# Reading a minibinder interface on a BLUF domain

The target is a BLUF domain-containing protein from Anaerolineales: MLSIVYASSAVRLFTRSELVDLLEVSHTANNTHGITGMLLYRGGNFIQVIEGENEEVLQLYENIKADPRHKDVTLLTQDPITTRQFPDWSMGFRNLDKMTEEELAGYSDFLDNDFSPAFFKDKPTRAYILLLSFKDSMTD

The starting design is a 65-residue minibinder: QSKERLEKALEEFRKYVKEYPRNGTLKVVFRILYGAARRVPENGDGIFEFIIELIAETLENLKKQ

The two are predicted to dock like this:
């Protein structure tokens, strides 16, 4: 299996309705193709991990790069994996700019984690570290 | 030793980001990498190496584009 983590910038801020629609479409499509992962959004910035069979993940990543709703798609990691870190597709829409954390479909308890000594003792994956750091990043 | 290598990896990444000042995503990526690096516990030897490699590989991926 393959894991890809990327970051990107939205060409304009997503509304709540647009984020909900993105979640529903993404959940359905990725489930059909055996893709799991997580998408985080904050202040016009995305970070996403996608996990699955190599060709499905690579094809999804090509489609993501072609999506006109974001720009500057930046590959962070591309790793072979044997075990999924995010085995259910989920999407955390965390609009930290407005400090609103409302219950969007696919919300994960991942957003409740913190960097801690215990977290590092469990030997987290690169994807987990990157997404957690994005969640905890200071604005600007 | 490992801390010095980590700081060097971050500085190399920062130099690359400065070459593309209009790319806001690169600034966010740097903040993500920096944020992870500064939160590594003092006794996290293997984690230092892991973060150093992550920074270096991310930079190499960027340069291939």
């Amino acid at each position: 299996m393959l894991s890809i983590v990327y970051a990107s910038s939205a060409v304009r801020l997503f509304t709540r309705s647009e984020l909900v629609d993105l979640l529903e479409v993404s959940h359905t499509a990725n489930n059909t193709h055996g893709i799991t992962g997580m998408l985080l959004y904050r202040g016009g910035n995305f970070i996403q991990v996608i996990e699955g069979e190599n060709e499905e993940v690579l094809q999804l990543y090509e489609n993501i790069k072609a999506d006109p709703r974001h720009k500057d798609v930046t590959l962070l990691t591309q790793d072979p994996i044997t075990t999924r870190q995010f085995p259910d597709w989920s999407m955390g829409f965390r609009n930290l700019d407005k400090m609103t954390e409302e219950e969007l479909a696919g919300y994960s308890d991942f957003l409740d984690n913190d960097f801690s000594p215990a977290f590092f003792k469990d030997k987290p994956t690169r994807a987990y570290i990157l997404l957690l750091s994005f969640k905890d990043s200071m604005t600007d | 030793q490992s801390k010095e290598r980590l700081e060097k990896a971050l500085e190399e990444f920062r130099k690359y980001v400065k070459e593309y000042p209009r790319n806001g995503t690169l600034k966010v990526v740097f903040r993500i990498l920096y944020g992870a690096a500064r939160r590594v516990p003092e006794n996290g030897d293997g984690i230092f190496e892991f973060i150093i490699e992550l920074i270096a590989e991310t930079l190499e991926n960027l340069k291939k584009q």

The target's site joins a strand surface, including Ala7, Ser9, Asn45 and Leu76, to a helical surface, including Phe120, Arg126, Ile129, Leu130 and Ser133. The binder meets it mainly with its second and third helices.

Every structure and outcome here comes from prediction, and no affinity has been measured. Each step mutates the incumbent, the best design so far. Mutated residues belong to the binder, and their contact partners to the target.

## Step 1: arginine 31 to lysine, alanine 36 to arginine, glutamate 57 to leucine

Arg31 packs on Met138, the Ala36 backbone hydrogen-bonds to Ser133, and Glu57 forms a salt bridge with Arg126. With these mutations, predicted affinity falls.

Arg36 gains a salt bridge with Asp136, but Leu57 cannot keep the one with Arg126, and binder Ile32 loses its Leu130 packing. The losses may outweigh the gain.

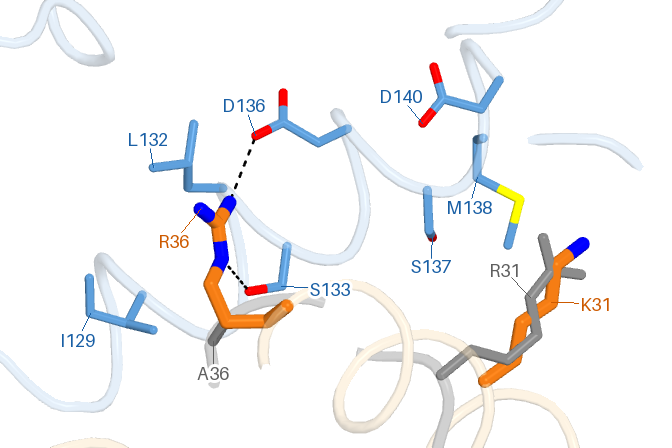
Alanine 36 to arginine and arginine 31 to lysine near target Ser133, Asp136 and Met138, with old side chains gray, new ones orange and target residues blue. Only one of the repeated predictions is pictured each time, with dashes for its possible hydrogen bonds; the description keeps to bonds found in a majority of the models.

## Step 2: valine 28 to serine, valine 29 to isoleucine, glycine 44 to glutamine

Val28 rests on Asn45 and Val29 on Leu76, while Gly44 has no steady partner. After these mutations, the complex is expected to form more readily, and the variant becomes the incumbent.

Ser28 stays against polar Asn45, Ile29 reaches Ala7 and Thr74 as well as Leu76, and Gln44 meets Phe120. Fuller packing probably helps, though no single mutation can take the credit.

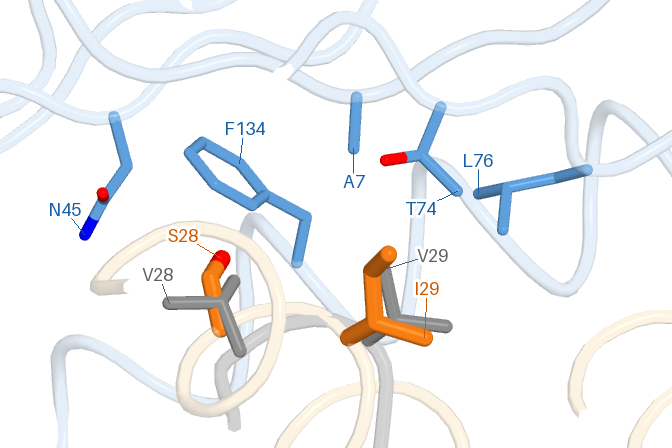
Valine 29 to isoleucine and valine 28 to serine near target Ala7, Asn45, Thr74 and Leu76.

## Step 3: serine 28 to alanine, isoleucine 29 to phenylalanine, arginine 39 to histidine

Ser28 touches Asn45, Ile29 covers Ala7, Thr74 and Leu76, and Arg39 lies on Phe115. Judged against the incumbent, the trio confers greatly diminished predicted binding.

No reliable complex emerges. The ring at 29 may be too bulky, but the other mutations could contribute.

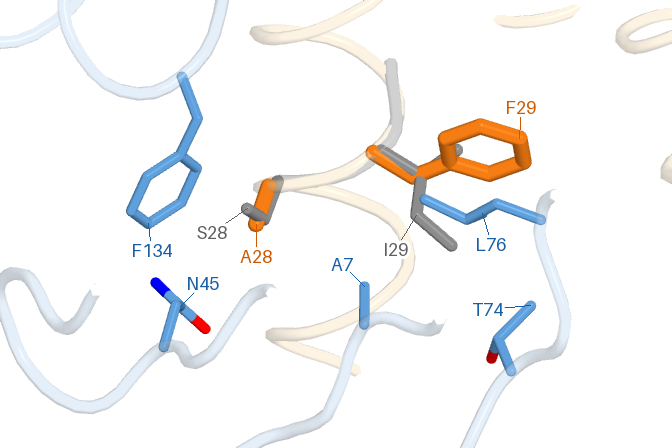
Isoleucine 29 to phenylalanine and serine 28 to alanine near target Ala7, Asn45 and Leu76.

## Step 4: isoleucine 29 to tyrosine

Ile29 again starts against Ala7, Thr74 and Leu76. This mutation severely compromises predicted affinity.

Tyr29 retains only Leu76. Together with the phenylalanine variant, this suggests a space shaped for a branched aliphatic side chain and unsuited to a flat ring.

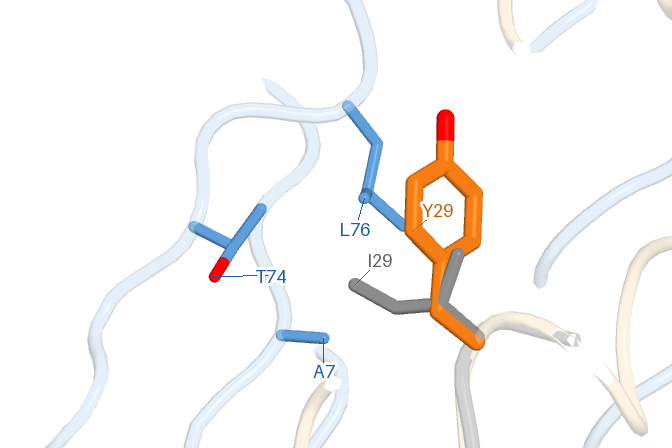
Isoleucine 29 to tyrosine near target Ala7, Thr74 and Leu76.

## Step 5: arginine 31 to isoleucine

Arg31 sits near Arg42, another positive charge. With isoleucine in place, the binder appears in the model to roughly match the incumbent, which stays.

Ile31 packs on Ser137 and Met138. Removing the like-charge pairing brings no clear benefit, so that repulsion is probably minor.

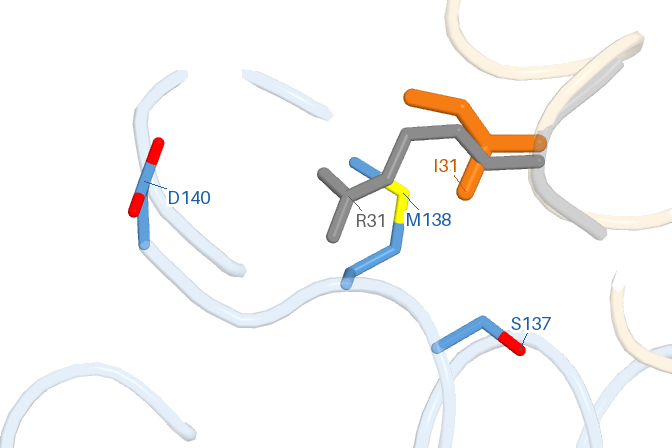
Arginine 31 to isoleucine near target Ser137, Met138 and Asp140.

## Step 6: leucine 54 to isoleucine

Leu54 lies against Leu76 and Leu130. With isoleucine engineered in, the target is predicted to find the binder a tighter partner, and this becomes the incumbent.

Ile54 keeps both contacts and adds Thr77. Branching closer to the backbone seems to fit better where the target's strand meets its helix.

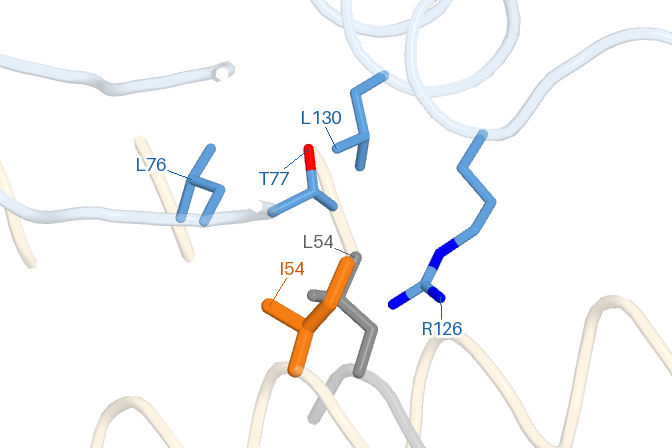
Leucine 54 to isoleucine near target Leu76, Thr77 and Leu130.

## Step 7: isoleucine 54 to glutamine

Ile54 spans Leu76, Thr77 and Leu130. With glutamine here, computed affinity falls steeply.

Gln54 touches Leu76 and hydrogen-bonds to its backbone, but loses Thr77 and Leu130. A polar bond apparently cannot replace that hydrophobic packing.

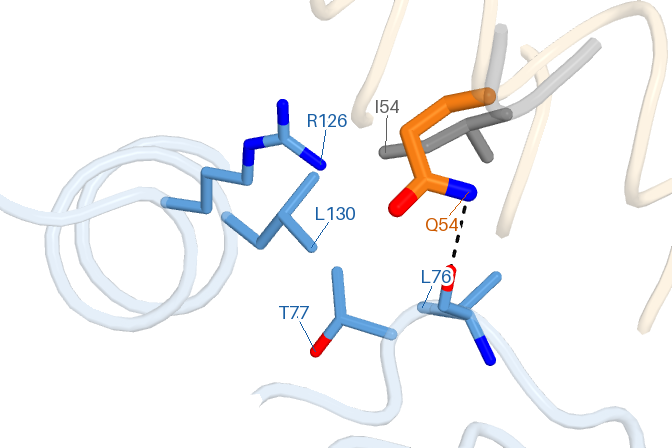
Isoleucine 54 to glutamine near target Leu76, Thr77 and Leu130.

## Step 8: lysine 3 to arginine, glycine 24 to serine, valine 40 to threonine

Lys3 has no steady partner, Gly24 grazes Ser9 and Asn45, and Val40 packs on Phe120. After these mutations, the complex is expected to form about as readily, so the incumbent stays.

Arg3 remains uninvolved, Ser24 hydrogen-bonds to Asn45, and Thr40 keeps Phe120. The new bond may merely replace one to water.

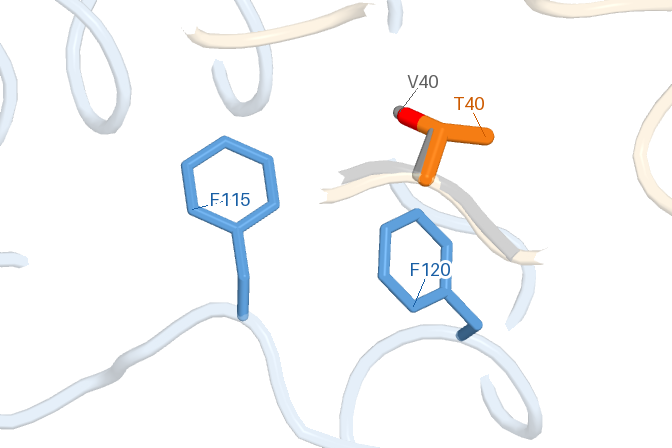
Valine 40 to threonine near target Phe115 and Phe120.

## Step 9: glycine 24 to serine, glycine 35 to glutamate, phenylalanine 50 to tryptophan

Gly24 brushes Ser9 and Asn45, Gly35 brushes Ser133, and Phe50 covers Arg126, Ile129 and Leu130. Against the incumbent, these mutations confer little change in predicted binding and are not kept.

Ser24 again bonds to Asn45, Glu35 meets Asp136 and Ser137, and Trp50 adds Thr77. A larger ring seems to fit at 50, but extra contacts need not mean a better design.

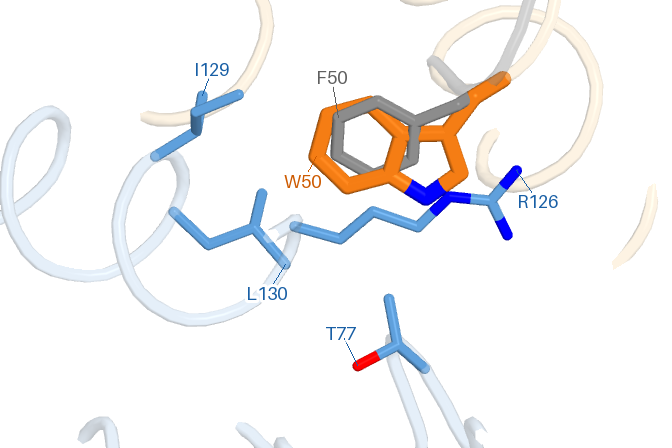
Phenylalanine 50 to tryptophan near target Thr77, Arg126, Ile129 and Leu130.

## Step 10: arginine 31 to lysine, arginine 39 to alanine, proline 41 to phenylalanine

In this incumbent, Arg31 engages Thr139 and Asp140, Arg39 touches Phe115 and bonds to the Asp136 backbone, and Pro41 rests on Phe120. The mutations compromise predicted affinity.

Lys31 only skims Ser133, Ala39 keeps just Phe115, and Phe41 finds no steady partner. Losing proline may also loosen the binder's loop.

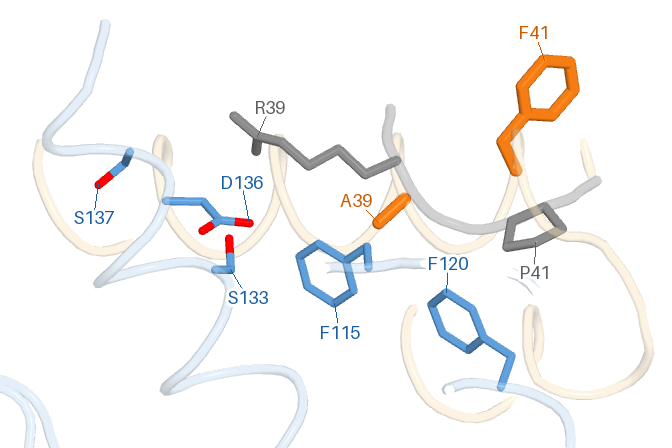
Arginine 39 to alanine and proline 41 to phenylalanine near target Phe115, Phe120 and Asp136.

## Step 11: asparagine 23 to arginine, arginine 39 to valine, glutamine 44 to tyrosine

Asn23 touches Asp72, Arg39 touches Phe115 and Asp136, and Gln44 touches Phe120. So mutated, the binder is predicted to underperform the incumbent.

Arg23 forms a salt bridge with Asp72 and Tyr44 adds Pro124. However, Val39 loses Asp136, and binder Thr25 loses its bond to the Asp72 backbone, so the gains may come at existing contacts' expense.

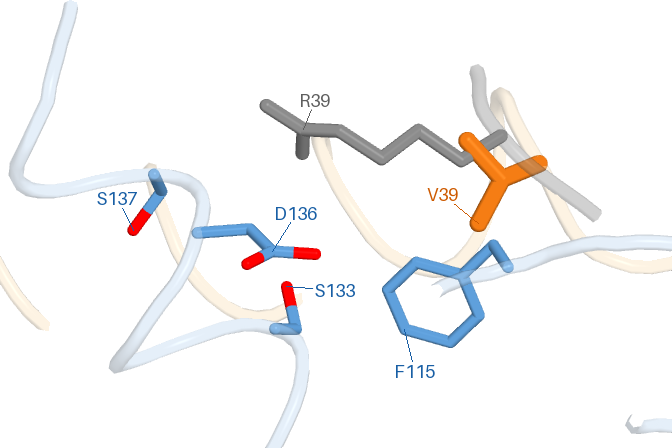
Arginine 39 to valine near target Phe115 and Asp136.

## Step 12: leucine 33 to lysine, valine 40 to isoleucine, phenylalanine 50 to arginine

Leu33 grazes Leu130, Val40 meets Phe120, and Phe50 covers Arg126, Ile129 and Leu130. With these mutations, the target is expected to find the binder a far looser partner.

The model cannot place the binder confidently. Two new positive charges near a hydrophobic patch and target Arg126 are plausible causes.

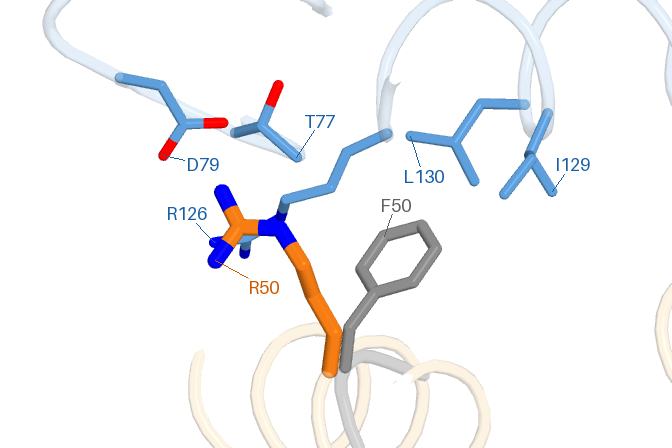
Phenylalanine 50 to arginine, laid onto the earlier design's pose, near target Arg126, Ile129 and Leu130.

## Step 13: threonine 25 to serine, glutamine 44 to threonine

Thr25 packs on Ala7, Ser8 and Asp72 and hydrogen-bonds to Ser9 and Asp72, while Gln44 rests on Phe120. With this pair of mutations, predicted affinity drops sharply.

Ser25 keeps the hydrogen bonds but, lacking a methyl group, packs only on Ser8. The shorter Thr44 loses Phe120. Either loss of packing could be responsible.

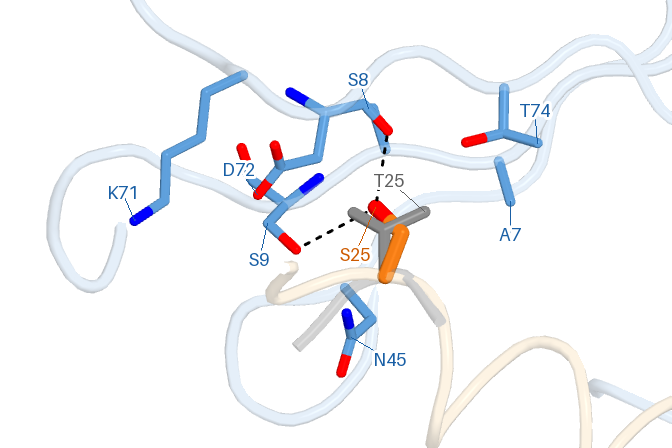
Threonine 25 to serine near target Ala7, Ser8, Ser9 and Asp72.

## Step 14: valine 40 to threonine, leucine 59 to isoleucine

Val40 packs on Phe120, and Leu59 has no steady partner. After both mutations, the complex is predicted to form more readily, making this the incumbent.

Thr40 keeps Phe120 and Ile59 still lacks a partner, so contacts do not explain the gain. Thr40 also appeared in the neutral step 8, and neither mutation is tested alone.

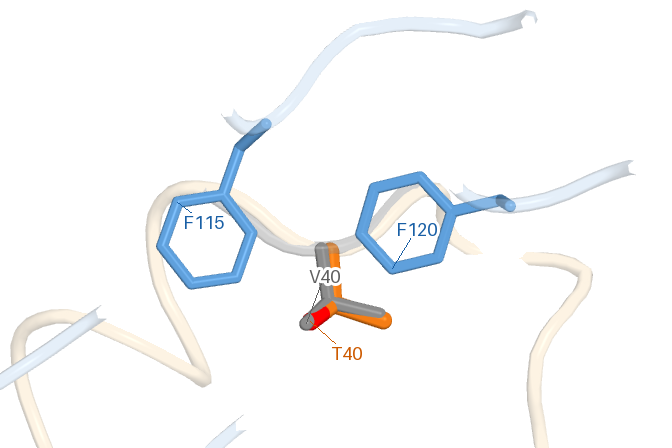
Valine 40 to threonine beside target Phe115 and Phe120.

## Step 15: threonine 25 to tyrosine, arginine 39 to threonine, phenylalanine 50 to tryptophan

Thr25 holds its network around Ser9, Arg39 lies on Phe115, and Phe50 covers Arg126, Ile129 and Leu130. Relative to the incumbent, these mutations confer much weaker predicted binding.

No dependable pose results. Since Trp50 was tolerated in step 9, suspicion falls on the other two, especially bulky Tyr25 in threonine's close-fitting site.

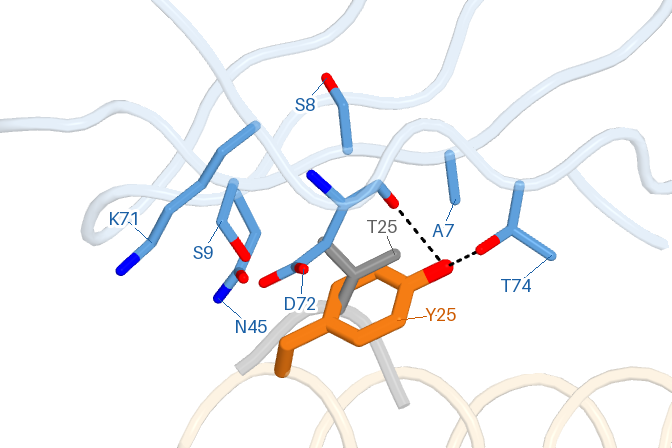
Threonine 25 to tyrosine near target Ala7, Ser9 and Asp72.

## Step 16: serine 28 to arginine, proline 41 to glycine, isoleucine 47 to leucine

Ser28 touches Asn45, Pro41 and Ile47 both meet Phe120, and Ile47 also meets Ile129. The mutations badly compromise computed affinity.

Arg28 bonds to Asn45 and reaches Met138, but Gly41 and Leu47 both lose Phe120. Uncovering that ring is a likely cost, and Arg28 may crowd the interface.

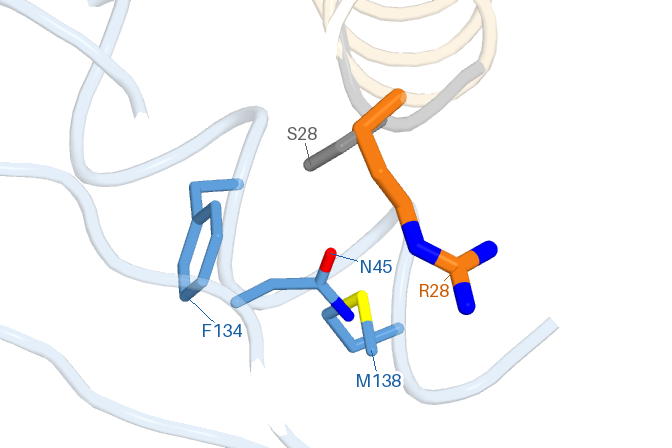
Serine 28 to arginine near target Asn45, Phe134 and Met138.

## Step 17: arginine 31 to glutamate, glutamate 53 to aspartate

Arg31 now just brushes Ser133, and Glu53 forms a salt bridge with Arg126. With both mutations in place, the binder is predicted to fall far short of the incumbent.

The complex cannot be modelled with confidence. Aspartate may be too short to reach Arg126, and Glu31 may be repelled by the target's Asp136 and Asp140.

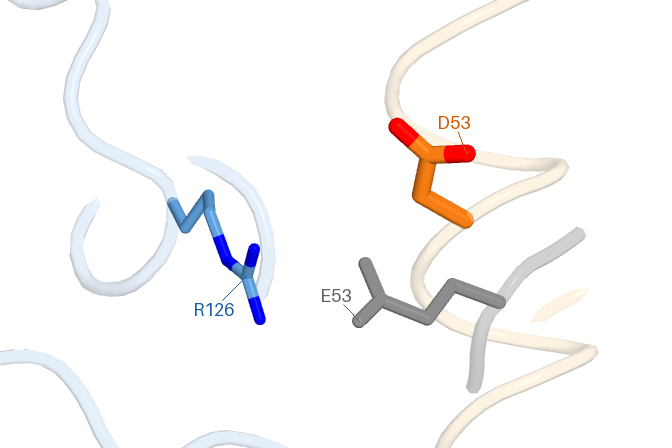
Glutamate 53 to aspartate near target Arg126.

## The final design

The best design comes from step 14: QSKERLEKALEEFRKYVKEYPRNGTLKSIFRILYGAARRTPENQDGIFEFIIEIIAETIENLKKQ

It carries Ser28, Ile29 and Gln44 from step 2, Ile54 from step 6, and Thr40 and Ile59 from step 14. Its modelled interface is confident, and its predicted binding is far better than the start's.

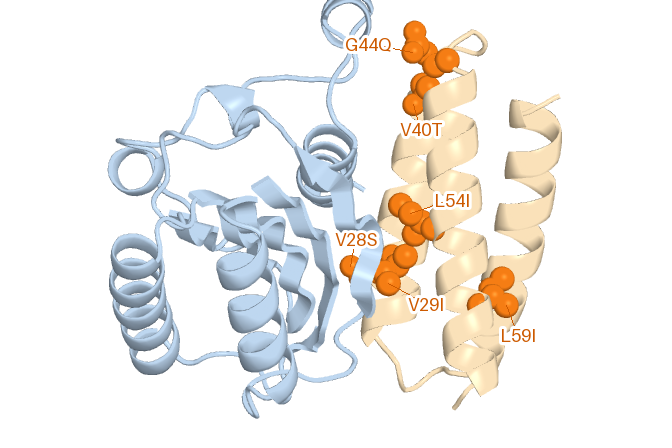
The final complex, with the target pale blue, the binder pale orange and side chains that differ from the start as orange spheres.

## What this target wants

The predictions favor isoleucine at binder positions 29 and 54, flanking target Leu76. The evidence is clearest here, because tyrosine at 29 and glutamine at 54 are each very costly alone.

Combined mutations support the rest less firmly. They favor threonine at 25 for both packing and hydrogen bonding near target Ser9, serine at 28, an aromatic ring at 50, and glutamate at 53 facing target Arg126. Binder Thr40, Pro41, Gln44 and Ile47 surround target Phe120, while binder Ile32 covers target Leu130 and Phe134. Every variant replacing binder Arg39 fares worse, though never with that mutation alone.

The predictions argue against rings at 25 or 29, positive charge at the hydrophobic patch, and trading close packing for an extra polar bond.